Designing a minibinder for a CheW-like domain

The target is a CheW-like domain-containing protein from a Candidatus Parcubacteria bacterium.

Target sequence: MPIKVYKFILFHLADELWAMPLLPASQFIACEAITLIPGAPKNVLGLVYHGGKIISLLDTSGILSVRAKRANSRTCLVFDYQGDYYGLEVDSGNNTVKSKKIFTDRKKKNFNKYIKINKNKVYILDIETLWQQVKIYD

Starting binder sequence: NNEGMVVVFPEPLPKVPIILALFKHIERNAEDVKKDYKKEIEDKGLDPDTATLTMEDEGDHITITLRAKPKQ

In silico complex, binder last:
């Protein structure tokens, strides 16, 4: 039987390390020139123009119910999901990693999957759960 | 011809599903949008009480704007 290996891209938010499944076109960029969208859906901060693309910038700390540092220098984790570009506002980027095992934290209702890196829990930002929070196409 | 315009987004937007979806949300909350742009409308000599939110269709691209009449 083939051994399934999961790939993640890591980021820092609220003094914690997080993982997102590695998607096509995943990259970190500097968040500059954010065009705010008054009246936008909850958890959408605005638009970022980068490399000829329009990126919908998401309020990652609001989605995860954590406090961001909100520094002047901001990092966005950009990815393509279902044909649209999104950006997660994060504190900083980190490496990609592979993991053979995904664990479940039964004490949490949302974002309850994690991987282990050096015996530490690193929670996974599940893309489908994130999508339920954003509601752009609602 | 007597209307002025405040551009909500600085660049033309591609006419794609996510932008149309975002416009539906913006339109749904148009009164909040007008409040947020009140100073910009007034700085251009326009009357914010006459402002309307519109999507201008340029074919492949759109703009989202507030159009208003001059202050009289």
């Amino acid at each position: 039987m083939p051994i399934k290996v999961y790939k993640f891209i890591l980021f820092h938010l609220a003094d914690e390390l997080w993982a997102m499944p590695l998607l096509p076109a995943s990259q970190f960029i500097a968040c500059e020139a954010i065009t705010l969208i008054p009246g936008a859906p909850k958890n959408v901060l605005g638009l970022v123009y980068h490399g000829g693309k329009i990126i919908s910038l998401l309020d990652t700390s609001g989605i995860l119910s954590v406090r961001a540092k909100r520094a002047n220098s901001r990092t966005c984790l950009v990815f393509d999901y279902q044909g649209d570009y999104y950006g997660l506002e994060v504190d900083s980027g980190n490496n990609t990693v592979k993991s053979k095992k995904i664990f479940t934290d039964r004490k949490k209702k949302n974002f309850n999957k994690y991987i282990k890196i050096n015996k530490n829990k690193v929670y996974i930002l599940d893309i489908e759960t994130l999508w339920q929070q954003v509601k752009i196409y609602d | 011809n007597n209307e002025g315009m405040v551009v909500v987004f600085p660049e033309p937007l591609p006419k794609v599903p996510i932008i149309l979806a975002l416009f539906k949300h913006i339109e749904r909350n148009a009164e909040d949008v007008k409040k947020d742009y009140k100073k910009e409308i007034e700085d251009k000599g326009l009357d914010p009480d006459t402002a309307t939110l519109t999507m201008e269709d340029e074919g492949d691209h759109i703009t989202i704007t507030l159009r208003a009449k001059p202050k009289q």

Every structure here, and every gain or loss in binding, is a computational estimate rather than a measurement.

Q: The baseline, meaning the best design so far, is initially the starting binder. In its first strand, E11 rests on target Y49, and L13 grazes target L47, Y49 and I54. Is a candidate with E11Q and L13E predicted to bind more tightly or more loosely?

A: More loosely. No reliable binding pose emerges. A charged glutamate may suit this hydrophobic patch poorly, though either replacement could be responsible.

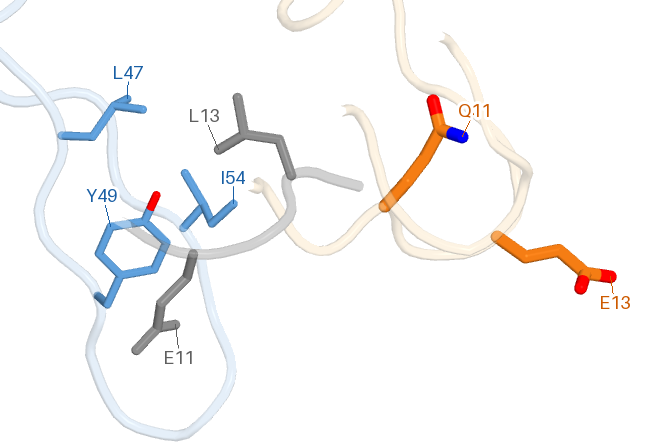
L13E and E11Q are overlaid on the baseline pose near target L47, Y49 and I54, with old side chains gray, new ones orange and target residues blue. In every panel, a dashed line is a polar contact in that particular model; the description keeps to bonds found in a majority of the models.

Q: Binder L20, in the first helix, has no lasting target contact. In the following loop, I26 lies against target I37, and R28 brushes target D138. Would L20E, I26S and R28A make the modelled complex more or less stable?

A: More stable, and this candidate becomes the baseline. S26 hydrogen-bonds to the backbone of target P38 and G39, while E20 and A28 make no lasting contact. A small polar residue may fit that exposed backbone well, but credit belongs to the three replacements together.

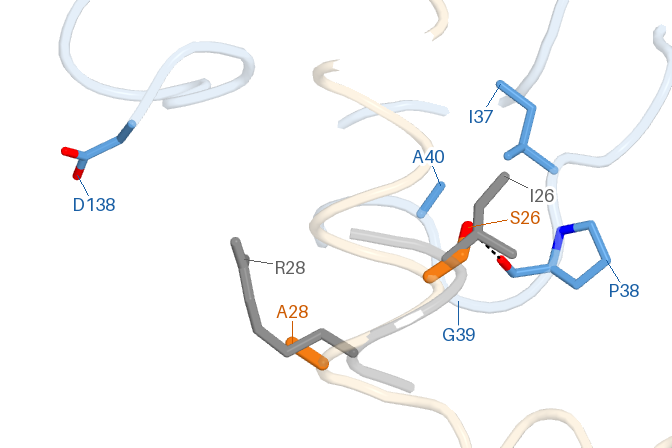
I26S and R28A are shown with target I37, P38, G39, A40 and D138.

Q: In the first helix, I18 touches target D84, Y86 and Y137, with a backbone hydrogen bond to Y137. H25 touches target P41 and I136 and hydrogen-bonds to the backbone of K135 and I136. True or false: I18M with H25Y changes predicted binding very little.

A: False; it deteriorates. M18 reaches target S56 and W131, and Y25 lies on target A40, P41 and I136. The old hydrogen bonds at both positions disappear, as do those from binder S26 and N29 to target G39. The new packing apparently fails to compensate.

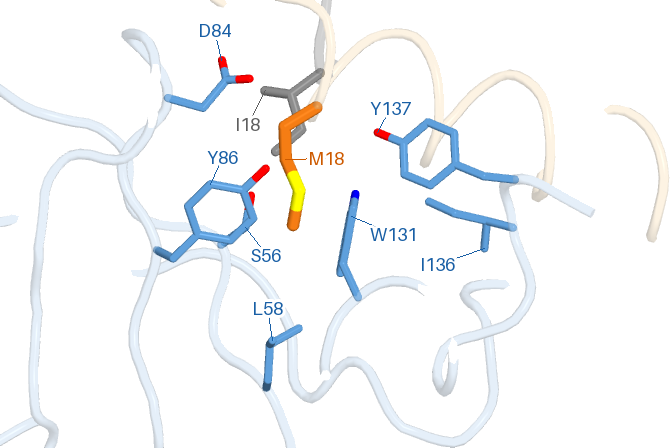
I18M is shown with target S56, D84, Y86, W131, I136 and Y137.

Q: Binder L13 only skims the target, whereas L22, in the first helix, nestles among target I37, P41, V44 and I136. Would you expect L13Y with L22F to make a better or a worse binder?

A: A worse one, by prediction. Y13 hydrogen-bonds to the backbone of target L36, but F22 sits on target P38 and G39. The binder shifts, and its I18 leaves target D84 and Y86. The rigid ring at 22 may be too bulky for leucine's place.

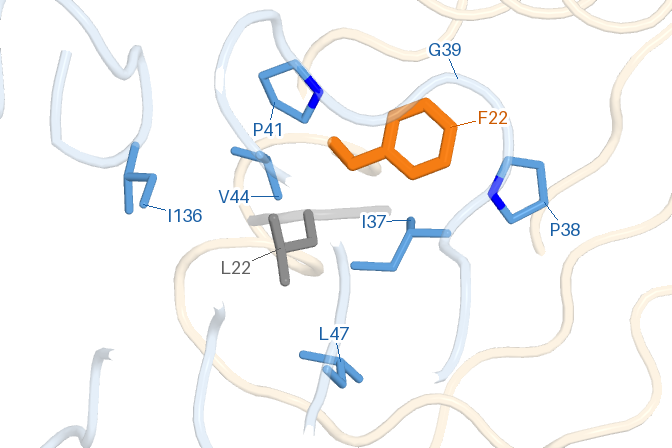
L22F is shown with target I37, P38, G39, P41, V44 and I136.

Q: In the first strand, V8 touches target P38, and F9 covers target T35, L36, I37 and L47. Loop residue N29 hydrogen-bonds to the backbone of target G39. With V8A, F9R and N29K, is predicted binding tighter or looser?

A: Looser. K29 finds the backbone of target A40, but neither A8 nor R9 stays in contact. Lost hydrophobic packing along the strand is a plausible cause.

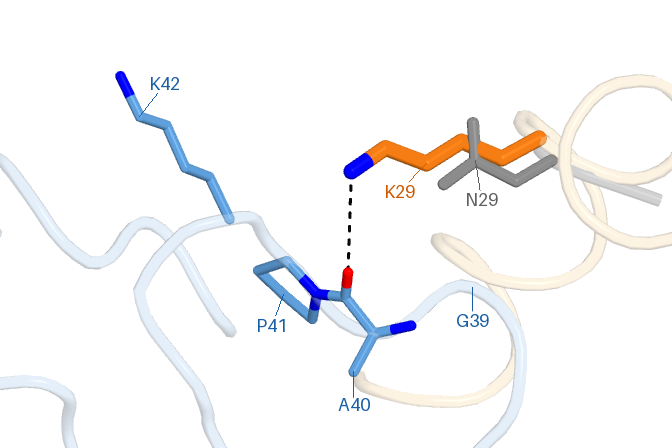
N29K is shown with target G39, A40, P41 and K42.

Q: Binder L22 sits among target I37, P41, V44 and I136, and V33, in the second helix, touches target P38. Would L22V and V33A raise or lower the complex's computed stability?

A: Lower it greatly, leaving no dependable pose. Both side chains shrink, which may leave gaps at the interface or within the binder.

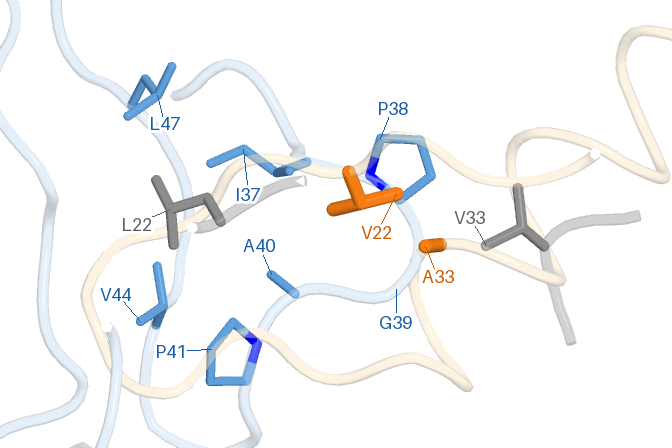
L22V and V33A are overlaid on the baseline pose near target I37, P38, P41 and V44.

Q: Binder L13 still makes only glancing contact with target L47, Y49 and I54. True or false: L13Y alone leaves predicted binding almost unchanged.

A: False; it improves, and the baseline now carries Y13. The tyrosine lies against target T35 and L47 and hydrogen-bonds to the backbone of L36, while binder F23 and I64 gain contact with target I37 and P38, respectively. A ring with a hydroxyl seems suited to hydrophobic surface bordered by exposed backbone. This also points to L22F as the liability in the earlier pairing.

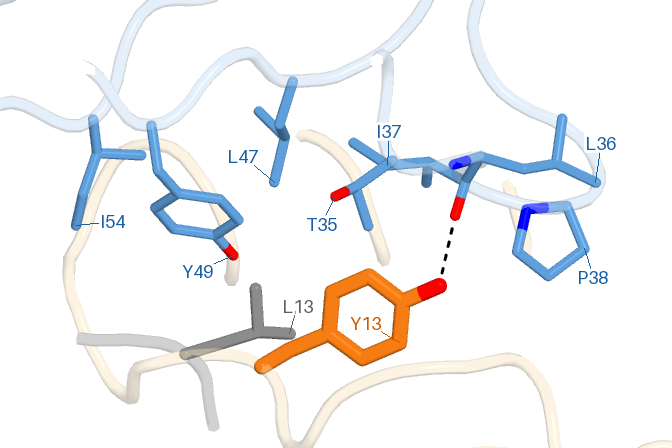
L13Y is shown with target T35, L36, I37, P38 and L47.

Q: Binder Y13 has those same contacts, P12 has no lasting ones, and loop residue V16 grazes target I54. Do P12N, Y13F and V16T give a better or a worse predicted binder?

A: A worse one. F13 still touches target T35 and L47 but lacks the hydroxyl to bond with L36. N12 and T16 make no lasting contact, and binder F9 leaves target L36. The missing hydrogen bond is a likely factor, though losing proline may also loosen the strand.

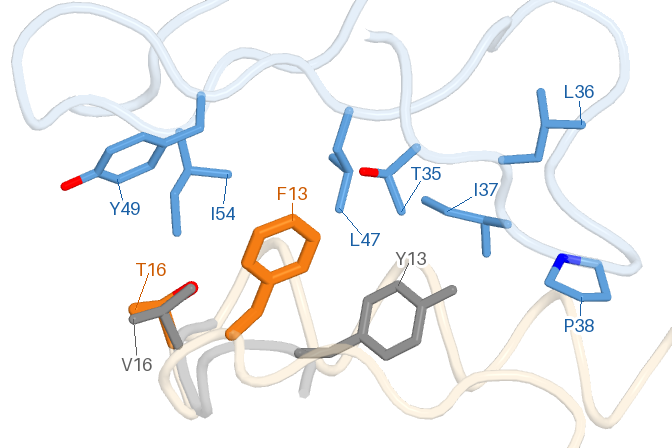
Y13F and V16T are shown with target T35, L36, L47 and I54.

Q: In the first helix, A21 touches target I136 and Y137, and H25 bonds to the backbone of target K135 and I136. D43, in the second helix, has no lasting contact. Is the A21E, H25N and D43E candidate expected to bind more tightly or more loosely?

A: More loosely, in a shifted pose. E21 only brushes target K135 and I136, and neither N25 nor E43 holds a contact. Glutamate may be awkward beside hydrophobic I136, and asparagine may lack histidine's reach.

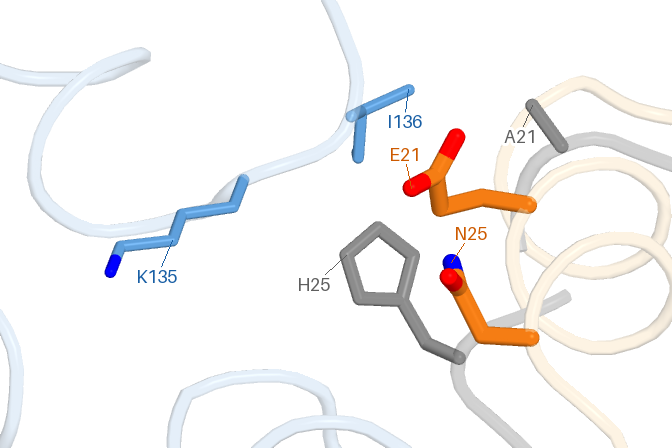
H25N and A21E are shown in an overlay with target K135 and I136.

Q: Binder F23, in the first helix, leans on target I37, and S26 bonds to the backbone of target P38 and G39. With F23M and S26D, would the modelled complex be more or less stable?

A: Less stable. Neither new residue keeps a contact, and the binder moves, drawing its Y13 off target T35 and L47. Unlike serine, aspartate's side chain cannot normally donate a hydrogen bond to a backbone carbonyl, which may explain part of the loss.

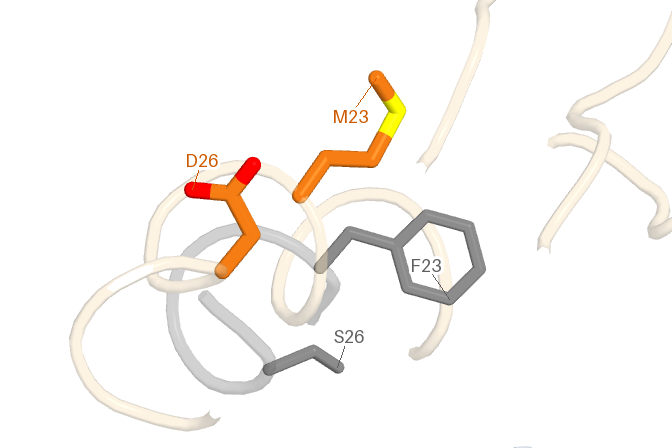
S26D and F23M are shown in an overlay, with no target residue near enough to draw.

Q: Binder Y13 touches target T35 and L47 and bonds to L36. Binder I18 touches target D84, I136 and Y137. True or false: Y13F with I18V has little effect on predicted binding.

A: False; it weakens. F13 adds contact with target I54 but forfeits the hydrogen bond. V18 keeps target D84 and the backbone bond to Y137, but no longer packs against I136 or Y137. Either small deletion, a hydroxyl or a methyl, could matter.

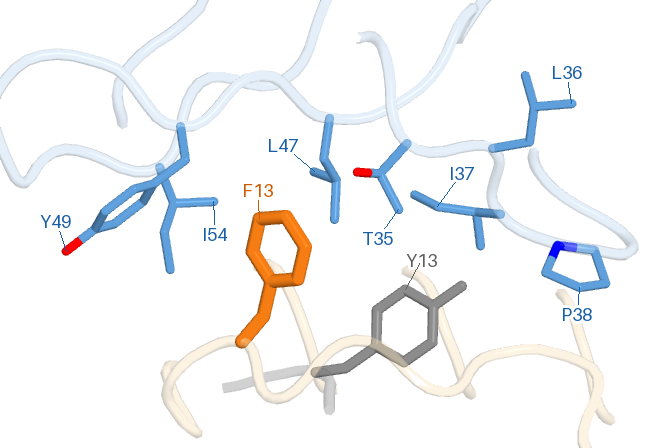
Y13F is shown with target T35, L36, L47 and I54.

Q: Binder E11 now rests against target T35. Would you judge E11K to give a better or a worse binder?

A: A worse one, as computed. K11 has no lasting contact, binder F9 leaves target L36, and binder L22 leaves target V44. The charge reversal may subtly unsettle the fit, but no lost salt bridge accounts for it.

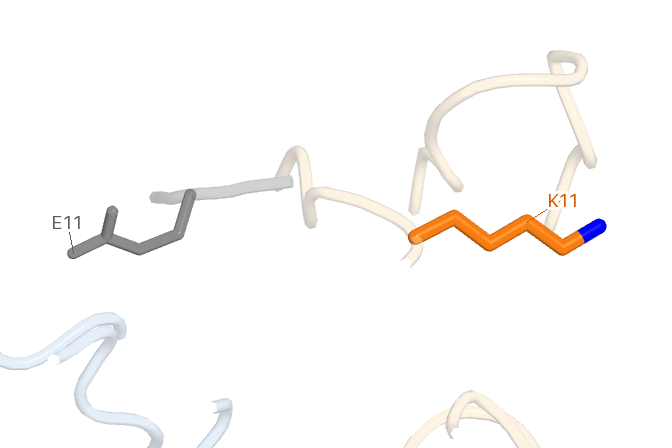
E11K is shown in an overlay, with no target residue close enough to draw.

Q: Binder F9 lies on target L36 and P38, Y13 bonds to target L36, and V33 touches target P38. Do F9T, Y13F and V33A tighten or loosen predicted binding?

A: They loosen it greatly. T9 loses contact and F13 loses the hydrogen bond, although A33 still reaches target P38. Thinner hydrophobic cover around that proline probably contributes.

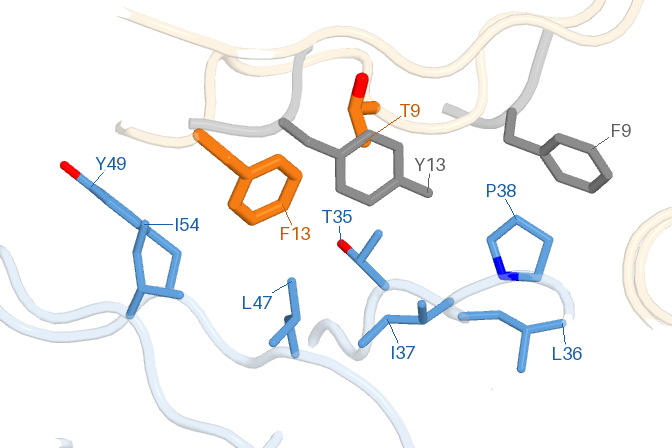
Y13F and F9T are shown with target T35, L36, P38 and L47.

Q: Binder F9 and V33 both meet target P38, and F9 also meets L36. Would F9L with V33A make the complex more or less stable in the model?

A: Far less stable, even with Y13 retained. L9 merely grazes target P38, while A33 and binder Y37 touch it. Aromatic rings pack well against proline, so leucine may be a poor substitute. However, V33A recurs in the large losses so far and could itself be costly.

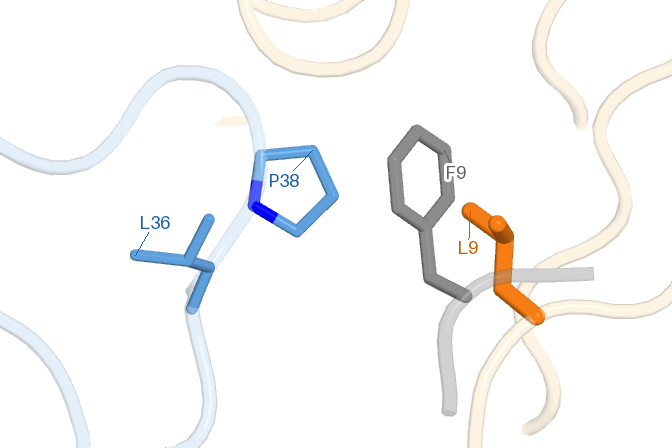
F9L is shown with target L36 and P38.

Q: Binder F9 and Y13 engage the target loop around L36, and H25 bonds to the backbone of target K135 and I136. True or false: F9V, Y13V and H25T hardly alter predicted binding.

A: False; it falls sharply. Both valines only skim the target, and T25 keeps target P41 but loses the hydrogen bonds. These short, branched side chains probably cannot span the distances the rings did.

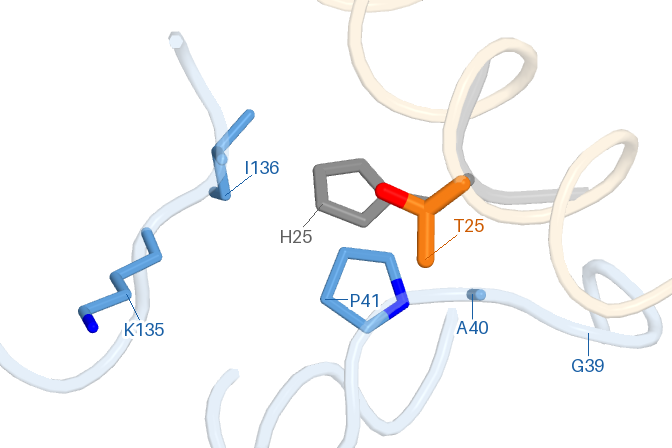
H25T is shown with target G39, A40, P41, K135 and I136.

Q: Binder I18 lies against target D84, I136 and Y137, and its backbone bonds to Y137. Is I18Q predicted to make a better or a worse binder?

A: A much worse one. Q18 hydrogen-bonds to target S56 and still touches D84, but gives up I136 and Y137. A new polar bond apparently cannot replace isoleucine's hydrophobic fit. The results with methionine and valine are consistent with shape mattering too.

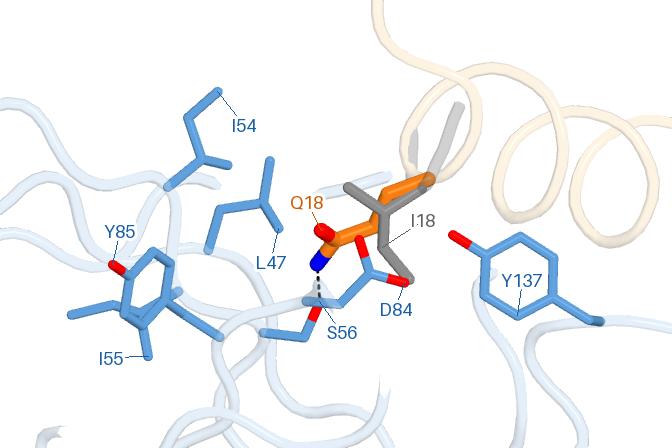
I18Q is shown with target I54, S56, D84 and Y137.

Q: Binder E11 touches target T35, and L22 sits among target I37, P41, V44 and I136. Is a candidate with E11K and L22M expected to bind more tightly or more loosely?

A: More tightly, and both replacements enter the baseline. K11 makes no lasting contact, while M22 lies on target I37, A40 and P41. The binder shifts, moving its Y13 from target T35 and L47 onto L36, I37 and P38. Since E11K alone was unfavorable, methionine likely drives the gain. Its long, flexible chain may follow this loop better than leucine, valine or phenylalanine.

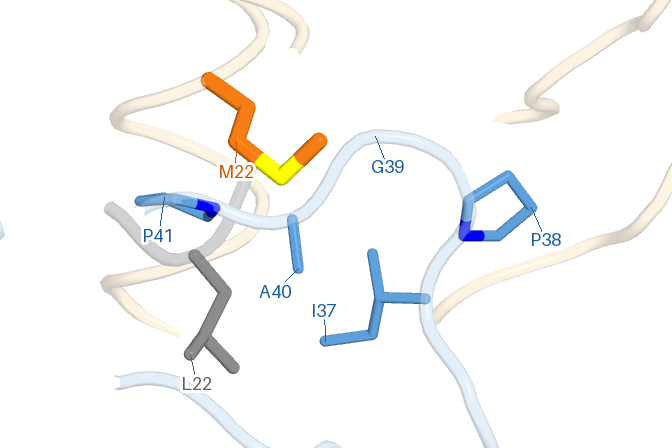
L22M is shown in an overlay with target I37, P38, G39, A40 and P41.

Q: Binder loop residue E27 brushes target G39, and binder Y37, in the second helix, rests on target P38. Would E27N and Y37S leave the modelled complex more or less stable?

A: Much less stable, so the baseline stands. Neither new residue holds a contact, and the pose shifts, pulling binder Y13 off target L36 and P38. Removing a ring from beside the proline is the likelier cause, though the replacements are not tested separately.

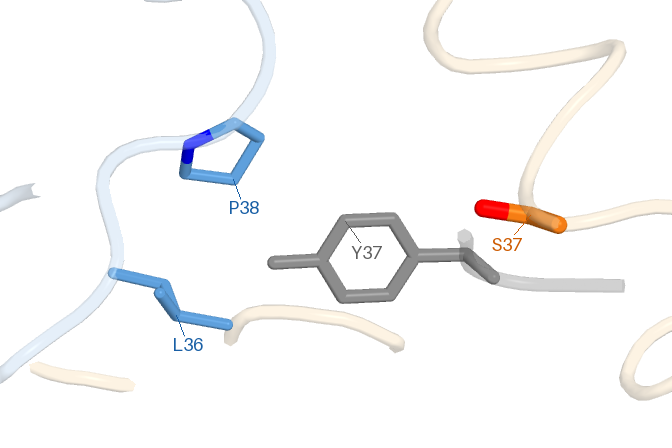
Y37S is shown with target L36 and P38.

The best design overall carries E11K, L13Y, L20E, L22M, I26S and R28A. It is predicted to bind far better than the starting binder, with a confidently modelled interface.

Final binder sequence: NNEGMVVVFPKPYPKVPIIEAMFKHSEANAEDVKKDYKKEIEDKGLDPDTATLTMEDEGDHITITLRAKPKQ

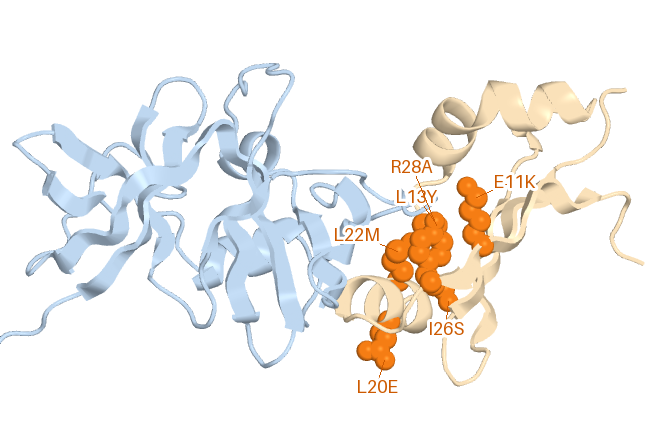
The final complex shows the target in pale blue and the binder in pale orange, with side chains that differ from the start as orange spheres.

The predictions favor hydrophobic cover for the target loop from L36 to P41. Binder F9, Y13, Y37, L53 and I64 surround target P38, and I19 and M22 meet target I37. The clearest preferences are tyrosine at binder position 13, offering both a ring and a hydrogen bond to the L36 backbone, and flexible methionine at 22.

They also favor isoleucine at binder position 18, which ends up against target P41, V44 and I136, with small A21 beside I136. Binder P14 and V16 cover target I54. Polar contacts complete the interface: binder N29 bonds backbone to backbone with target G39, while K24 forms a salt bridge and H25 a hydrogen bond with target D138.

The predictions argue against glutamine at binder position 18 and phenylalanine at 22. They also discourage losing the rings at 9, 13, 25 or 37, dropping the hydroxyl at 13 and shrinking V33, although that evidence comes from combined replacements.